# Antibody Fv edits against a Sel1 repeat family protein from Parvularcula

Target sequence: MSIETRIEEILSAERVPSADEMYRMGIEASTGVEGGGVDLVAAHKWFNLAALQGNEEAMFYRRQITEEMDSRQVAAAQRDAREWLRKHRPAVTPAA

Starting Fv, with heavy chain (HC) and light chain (LC) each numbered sequentially: VH: QVQLQESGPGLVAPSQSLSITCTVSGFSLTKYIVNWVRQPPGKGLEWLGMISQKGKTYYNSALKSRLSISKDNSKSQVFLKMNSLHTDDTARYYCARFGSSPDSYWGQGTTLTVSS VL: DIVLTQSPASLSASVGETVTITCRASGNVYGALAWYQQKQGKSPQLLVYYADKLADGVPSRFSGSGSGTQYSLKINSLQPEDFGSYYCQHATFISWTFGGGTKLEIK

Here is the predicted structure of the unmutated complex.
């Protein structure tokens, strides 16, 4: 197995989930993750990303969990979502 | 290890109130949601409600007017109260911790009989 | 409010047979659907989460499938210890719901 193939496998493990997969990740985080419990910051991030990708139900649950979050948690979730988008949406590359 | 155990009165007269205590160990109530579920004899599972890690409660809309869930994080206890009992409330009552996949933890359940 | 409708309500089958139990949701649950087994006198036990993922320690003869509003639990090569009741379940941050259950009797 070449180094390029190994690098591609690592990057594939980071491939973009579908909107519905993001929704389920939000559901999991808001109801409890193994070892860490409820993580509303992660849940808000995943519901936000799912909604941007077309899962309308995620907007409703993002609103519901926000009622249990303070402003610092909401800000962290929004920053994490922006950071995730930067990592998984290529920057504009100048054409040759 | 995660454990939940219910404790309740066993037998209660109609129109009285039910109080059941769920004592948990192996996890913090400040990190996990706890749910209440009941099962009438020979019938299916019915979700009653839950209390979030921060203490917010959500209820089955059909029963909401009679239910109250609270907790004491320092004692690792969750409380279910139900008012205005009827014989149809006869069931086995469970507390459970859901939400950590692939894990689901249930108590043994405690039986409530509502009888004159 | 999501309602889960299980079918059939009861089922008899012989050891070694393959059976399928279905669960229909009143609206899309996006694969957030679990299956529980309950043996008489015992607490429910998780079999499947997220529609098709087996919980730890569950035999590979169990499998879940489905998407949208239609989900199934399949039991291959039925064993005597598989008798009992089966429930589908959906959960969100604000509510949980169970299907009406399927009672599996082994001939």
């Amino acid at each position: 197995m070449s180094i390029e193939t190994r690098i591609e496998e690592i990057l594939s493990a980071e491939r973009v989930p579908s909107a519905d997969e993001m929704y389920r990740m939000g559901i999991e985080a808001s109801t409890g993750v193994e070892g860490g419990g409820v993580d509303l910051v992660a849940a808000h991030k995943w519901f936000n990303l799912a909604a941007l990708q077309g899962n309308e139900e995620a907007m409703f649950y993002r609103r519901q969990i926000t009622e249990e979050m303070d402003s610092r948690q909401v800000a962290a979730a929004q920053r994490d979502a922006r950071e995730w988008l930067r990592k998984h949406r290529p920057a504009v590359t100048p054409a040759a | 290890q995660v454990q939940l155990q219910e404790s309740g009165p066993g037998l209660v007269a109609p129109s009285q109130s039910l109080s059941i205590t769920c004592t948990v160990s192996g996890f913090s109530l400040t990190k996990y949601i706890v749910n209440w579920v009941r099962q009438p004899p020979g019938k299916g599972l019915e979700w009653l409600g839950m209390i979030s890690q921060k203490g917010k409660t959500y209820y089955n809309s059909a029963l909401k007017s009679r239910l109250s869930i609270s907790k004491d994080n320092s004692k690792s206890q969750v409380f279910l109260k139900m008012n205005s009992l009827h014989t149809d409330d006869t069931a086995r009552y469970y507390c459970a911790r859901f939400g950590s996949s692939p894990d689901s933890y249930w108590g043994q359940g405690t039986t409530l009989t509502v009888s004159s | 409010d999501i309602v889960l409708t299980q079918s059939p309500a009861s089922l008899s089958a012989s050891v070694g047979e393959t059976v399928t139990i279905t669960c229909r949701a009143s609206g899309n649950v996006y694969g957030a659907l679990a299956w529980y087994q309950q043996k008489q006198g015992k607490s429910p036990q998780l079999l499947v989460y997220y529609a098709d993922k087996l919980a730890d320690g569950v035999p590979s003869r169990f499998s879940g499938s489905g998407s949208g509003t239609q989900y199934s639990l399949k039991i291959n090569s039925l064993q005597p210890e598989d008798f009992g009741s089966y429930y589908c379940q959906h959960a969100t941050f604000i509510s949980w719901t169970f299907g009406g259950g399927t009672k599996l009797e082994i001939k």

All structures and binding outcomes here come from computational prediction, not measurement.

## Step 1: HC Y32L + LC T92F

HC Tyr32 (CDR-H1) packs against target Gly37 and hydrogen-bonds to its backbone, while LC Thr92 (CDR-L3) contacts target Ile27 and Tyr61. Replacing both is predicted to be severely damaging. The variant cannot be placed reliably, leaving the cause unresolved, and the starting design remains the current lead.

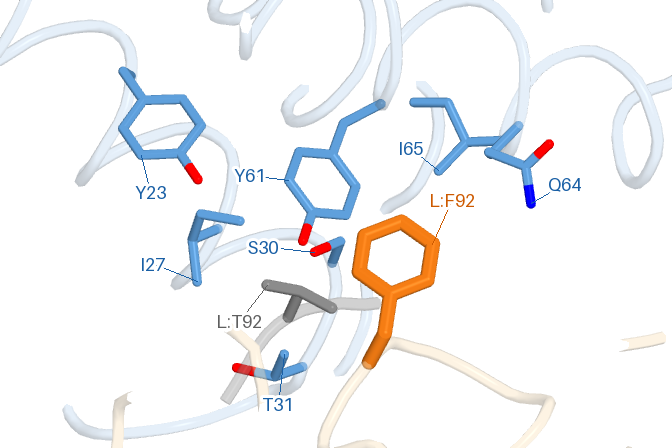
LC T92F near target Ile27 and Tyr61, with the old side chain gray, the new one orange and target residues blue. In every panel, a dashed line is a polar contact in that particular model; the text goes by what most predictions agree on, which may be fewer bonds.

## Step 2: HC S100Y + LC Y50K

HC Ser100 (CDR-H3) shares a backbone hydrogen bond with target Gly32, and LC Tyr50 (CDR-L2) lies against target Arg24 and Glu28. The edits are predicted to be tolerated, without gain, and are not kept. HC Tyr100 packs against target Ile27 and Glu28. LC Lys50 forms a salt bridge with target Glu28 but approaches target Arg6, so attraction and repulsion may cancel.

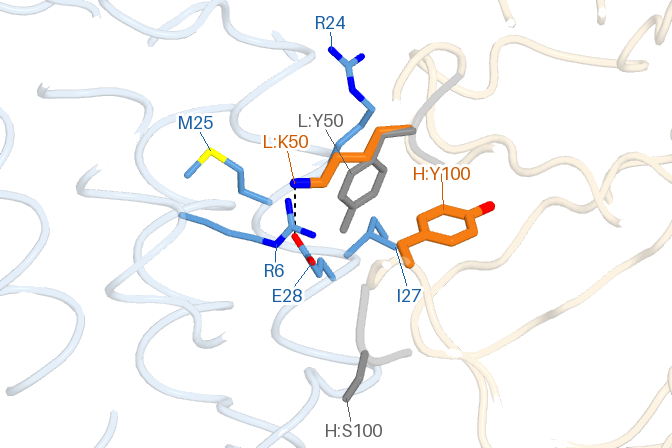
HC S100Y + LC Y50K near target Arg6 and Glu28, with the old binder overlaid on the new pose.

## Step 3: HC Y58F + HC S100L

HC Tyr58 (CDR-H2) hydrogen-bonds to target Glu68, and HC Ser100 to target Gly32. Predicted binding is much weaker, and the pair is dropped. No dependable pose emerges. Since position 100 accepted tyrosine, the missing HC Tyr58 hydroxyl is the likelier cause.

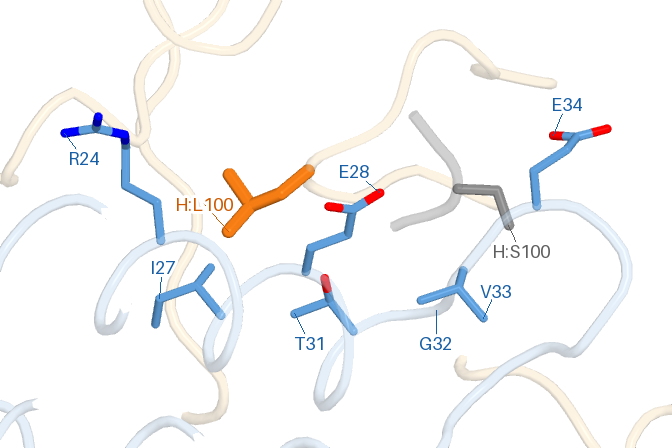
HC S100L near target Thr31 and Gly32, overlaid on the earlier pose.

## Step 4: HC S52Y + LC A91L

HC Ser52 (CDR-H2) hydrogen-bonds to target Glu68, and LC Ala91 (CDR-L3) grazes target Ile27. Predicted binding is about the same, so the current lead stands. LC Leu91 packs against target Ile27 and Thr31, but losing polar contacts to target Glu68, Glu67, Gln73 and Gly37 probably offsets this.

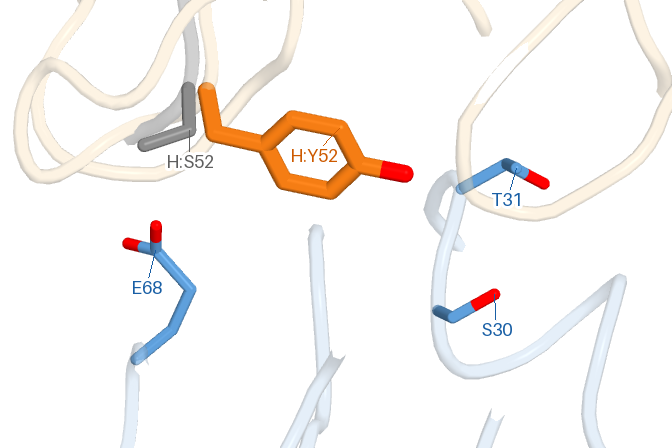
HC S52Y near target Ser30, Thr31 and Glu68.

## Step 5: HC I33N + HC F98L

HC Ile33 (CDR-H1) rests on target Thr31 and Val38, while HC Phe98 (CDR-H3) only brushes target Thr31. This variant is predicted to bind better and becomes the current lead. HC Asn33 hydrogen-bonds to the target Ser30 backbone, and HC Leu98 stays peripheral. An amide may suit this exposed backbone, although neither edit is tested alone.

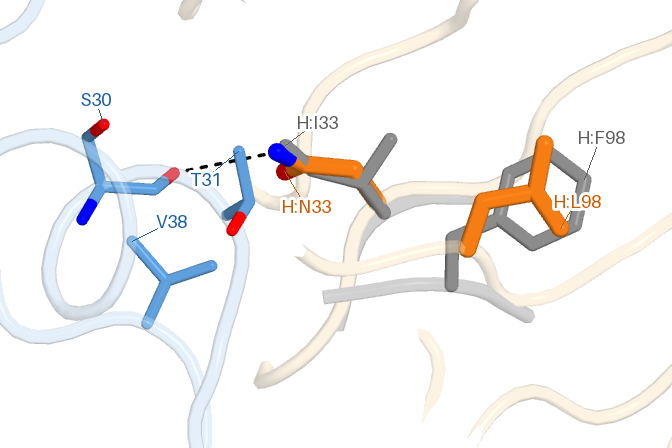
HC I33N + HC F98L near target Ser30, Thr31 and Val38.

## Step 6: HC K56N + LC F93I

HC Lys56 (CDR-H2) forms a salt bridge with target Glu67, and LC Phe93 (CDR-L3) covers target Ser30, Gln64, Ile65 and Glu68. The combination is computed to be unfavorable and is discarded. Neutral HC Asn56 loses the salt bridge, and the smaller LC Ile93 no longer reaches target Glu68. Either loss could be responsible.

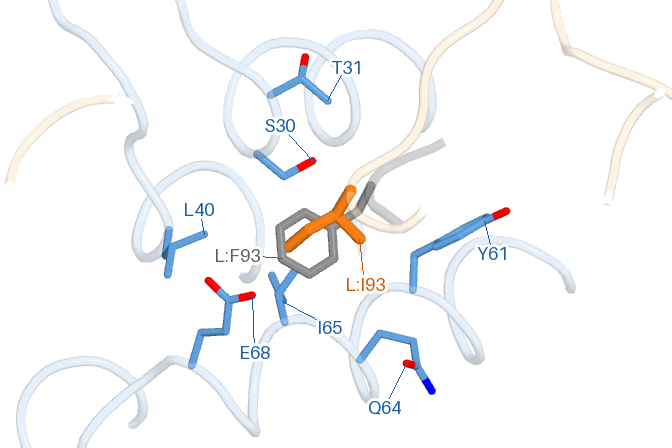
LC F93I near target Gln64, Ile65 and Glu68.

## Step 7: HC K54Y + HC Y58I

HC Lys54 (CDR-H2) now lightly touches target Glu68 and Gln73, while HC Tyr58 bonds to target Glu68. The variant is predicted to bind far worse and is set aside. HC Tyr54 gains contacts with target Leu40 and Gln73, but HC Ile58 makes no lasting contact. Together with step 3, this suggests that the hydroxyl–carboxylate bond matters.

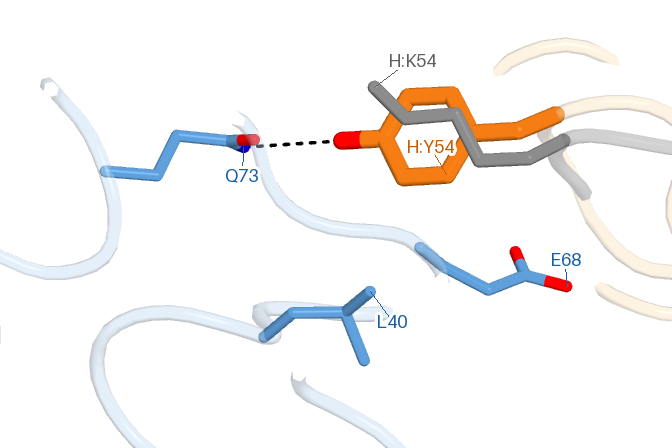
HC K54Y near target Leu40, Glu68 and Gln73.

## Step 8: HC S52T + LC A32M

HC Ser52 bonds to target Glu68, and LC Ala32 (CDR-L1) contacts target Arg24. The pair is computed to be neutral and is not retained. LC Met32 extends to target Ile27, perhaps compensating for HC Thr52 touching target Glu68 without a hydrogen bond.

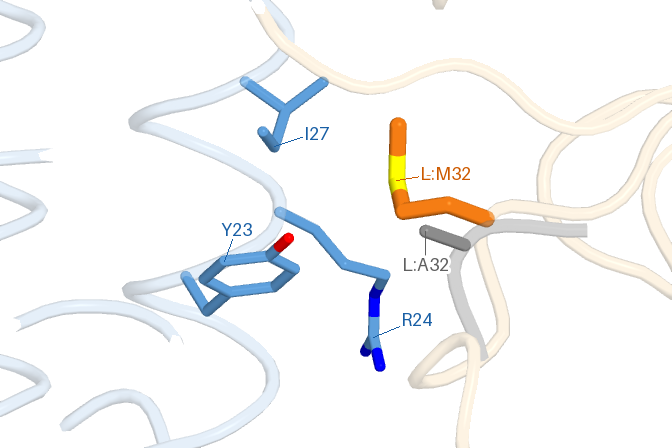
LC A32M near target Tyr23, Arg24 and Ile27.

## Step 9: HC L98I + LC G31S

HC Leu98 skims target Thr31, and LC Gly31 (CDR-L1) skims target Arg24. Predicted binding hardly changes, and neither edit is kept. HC Ile98 has no consistent contact. LC Ser31 packs against target Arg24 while LC Tyr50 loses its bond to that residue's backbone, apparently an even trade.

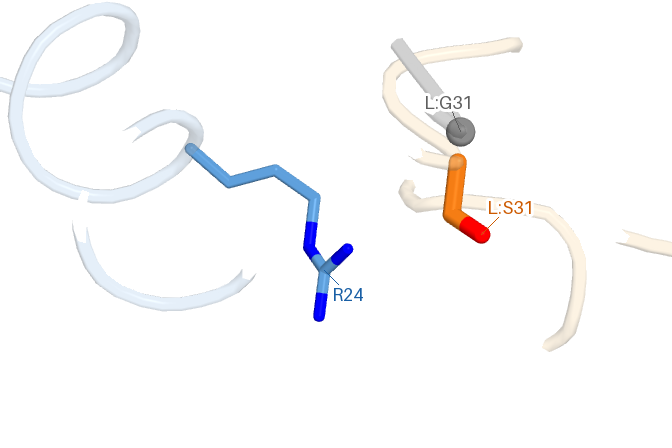
LC G31S beside target Arg24.

## Step 10: HC S52H + LC V29L

HC Ser52 hydrogen-bonds to target Glu68, and LC Val29 (CDR-L1) is marginally in contact with target Tyr23. Predicted binding is stronger, making this the current lead. HC His52 both bonds to and packs against target Glu68, a combination that serine, tyrosine and threonine did not achieve and that may explain the gain. HC Lys54 regains its bond to target Gln73. LC Leu29 remains marginal, though it could contribute indirectly.

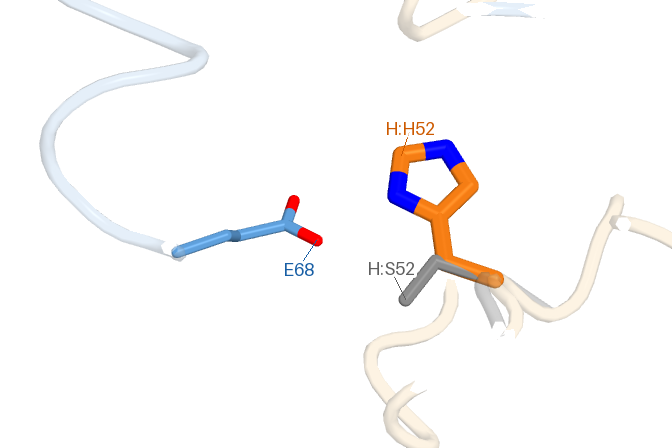
HC S52H beside target Glu68.

## Step 11: HC G99R + LC A91S

HC Gly99 (CDR-H3) and LC Ala91 lightly touch target Gly32 and Ile27, respectively. These edits are predicted to be tolerated, leaving the current lead unchanged. LC Ser91 adds little, while HC Arg99 forms a salt bridge with target Glu28 and lies along target Gly32 to Glu34. HC Tyr32 loses backbone bonds to target Val33 and Gly35, so the two side chains may compete for this loop.

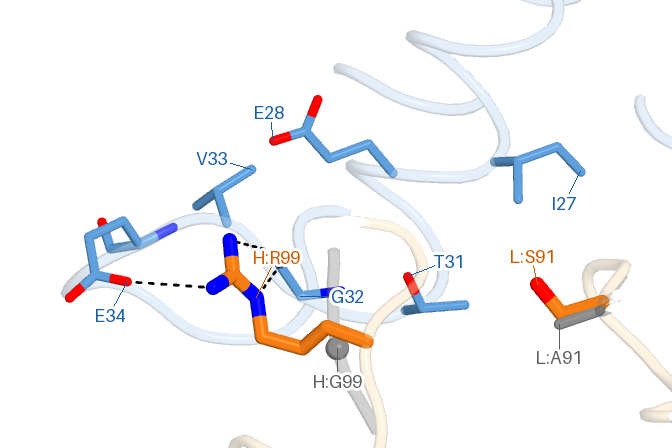
HC G99R + LC A91S near target Ile27, Glu28 and Gly32 to Glu34.

## Step 12: HC Y32F + HC S100Q

HC Tyr32 hydrogen-bonds to the backbone of target Val33, Gly35 and Gly37, and HC Ser100 to that of target Gly32. The variant is predicted to bind about equally well and is not adopted. HC Phe32 keeps only its packing against target Gly37, and HC Gln100 makes no persistent contact. Why the lost bonds cost so little is unclear.

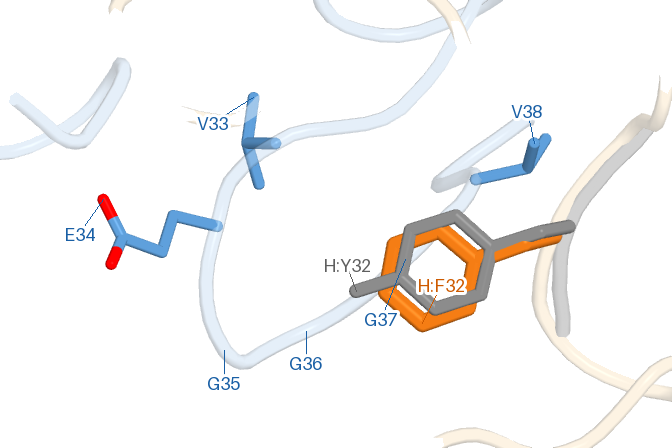
HC Y32F near target Val33, Gly35 and Gly37.

## Step 13: HC K54R + LC G31S

HC Lys54 bonds to target Gln73 and the Glu68 backbone, while LC Gly31 grazes target Arg24. The edits are predicted to be damaging and are dropped. HC Arg54 retains only the bond to target Gln73, and LC Ser31 repeats its earlier trade at target Arg24. Because step 9 was neutral, the bulkier arginine is the likelier cause.

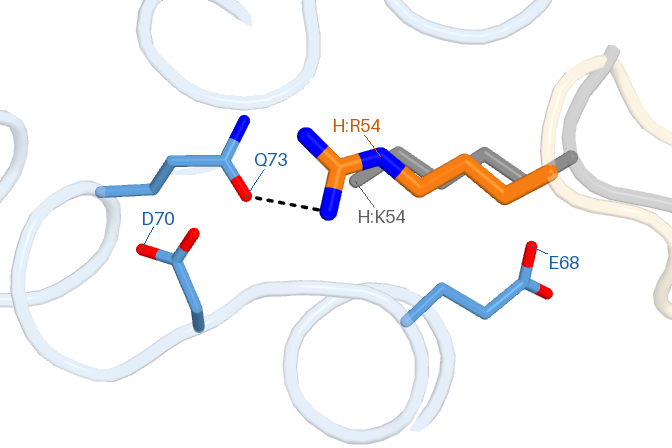
HC K54R near target Glu68, Asp70 and Gln73.

## Step 14: HC S100Y + HC D103K

HC Ser100 bonds to target Gly32, and HC Asp103 (CDR-H3) sits at the fringe of target Glu34. The result is computed to be neutral, and the current lead stays. HC Tyr100 again packs against target Ile27 and Glu28. HC Lys103 forms no salt bridge, probably being too peripheral for charge reversal to help.

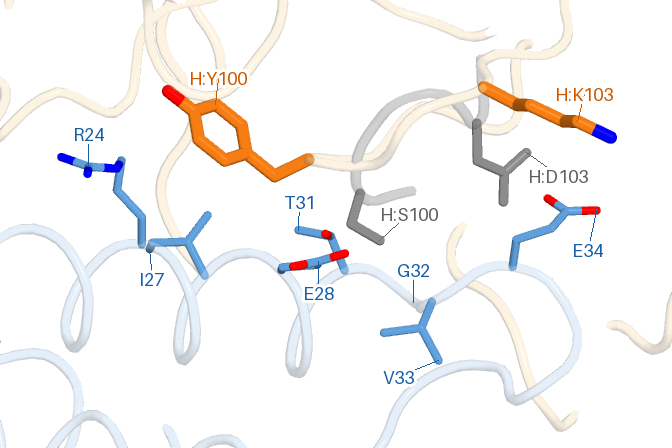
HC S100Y + HC D103K near target Ile27, Glu28 and Glu34.

## Step 15: HC S100A + LC A32I

HC Ser100 bonds to the target Gly32 backbone, and LC Ala32 contacts target Arg24. This pair is predicted to be advantageous and is carried forward. HC Ala100 makes a backbone hydrogen bond with target Thr31, while LC Ile32 packs against target Tyr23, Arg24 and Ile27. That broader hydrophobic contact, which includes a tyrosine that methionine missed, may outweigh losses such as the HC Asn33 bond to target Ser30.

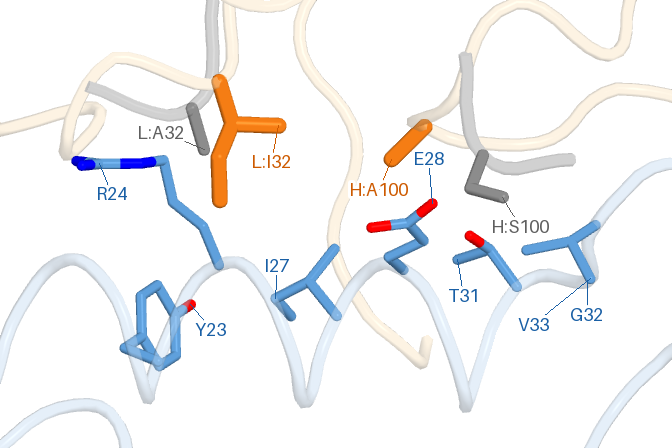
HC S100A + LC A32I near target Tyr23, Arg24, Ile27 and Thr31.

## Final design

The best design combines HC I33N + F98L + S52H + S100A with LC V29L + A32I. It is predicted to bind far better than the starting Fv, with a confidently modelled interface.

Final sequence: VH: QVQLQESGPGLVAPSQSLSITCTVSGFSLTKYNVNWVRQPPGKGLEWLGMIHQKGKTYYNSALKSRLSISKDNSKSQVFLKMNSLHTDDTARYYCARLGASPDSYWGQGTTLTVSS VL: DIVLTQSPASLSASVGETVTITCRASGNLYGILAWYQQKQGKSPQLLVYYADKLADGVPSRFSGSGSGTQYSLKINSLQPEDFGSYYCQHATFISWTFGGGTKLEIK

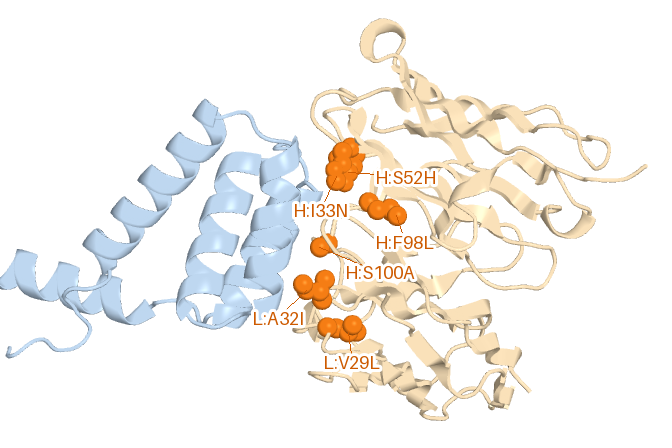
The final complex, with the target pale blue, the binder pale orange and changed side chains as orange spheres.

## What the target wants

The predictions favor hydrogen-bond donors and positive charge around target Glu67, Glu68 and Gln73, supplied by HC His52, Lys54, Lys56 and Tyr58. On the target's helical surface, they favor hydrophobic and aromatic packing: LC Tyr30 and Ile32 around target Tyr23 and Arg24, and LC Phe93 across target Tyr61, Gln64 and Ile65. The target's glycine-rich loop takes a backbone bond from HC Lys31 and an aromatic ring at HC position 32, where the hydroxyl appears dispensable.

Because edits come in pairs, individual roles remain inferences. The predictions argue against replacing HC Tyr58 or Lys54, and against the pairs HC K56N + LC F93I and HC Y32L + LC T92F. New salt bridges to target Glu28 bring no predicted gain when other contacts are lost in exchange.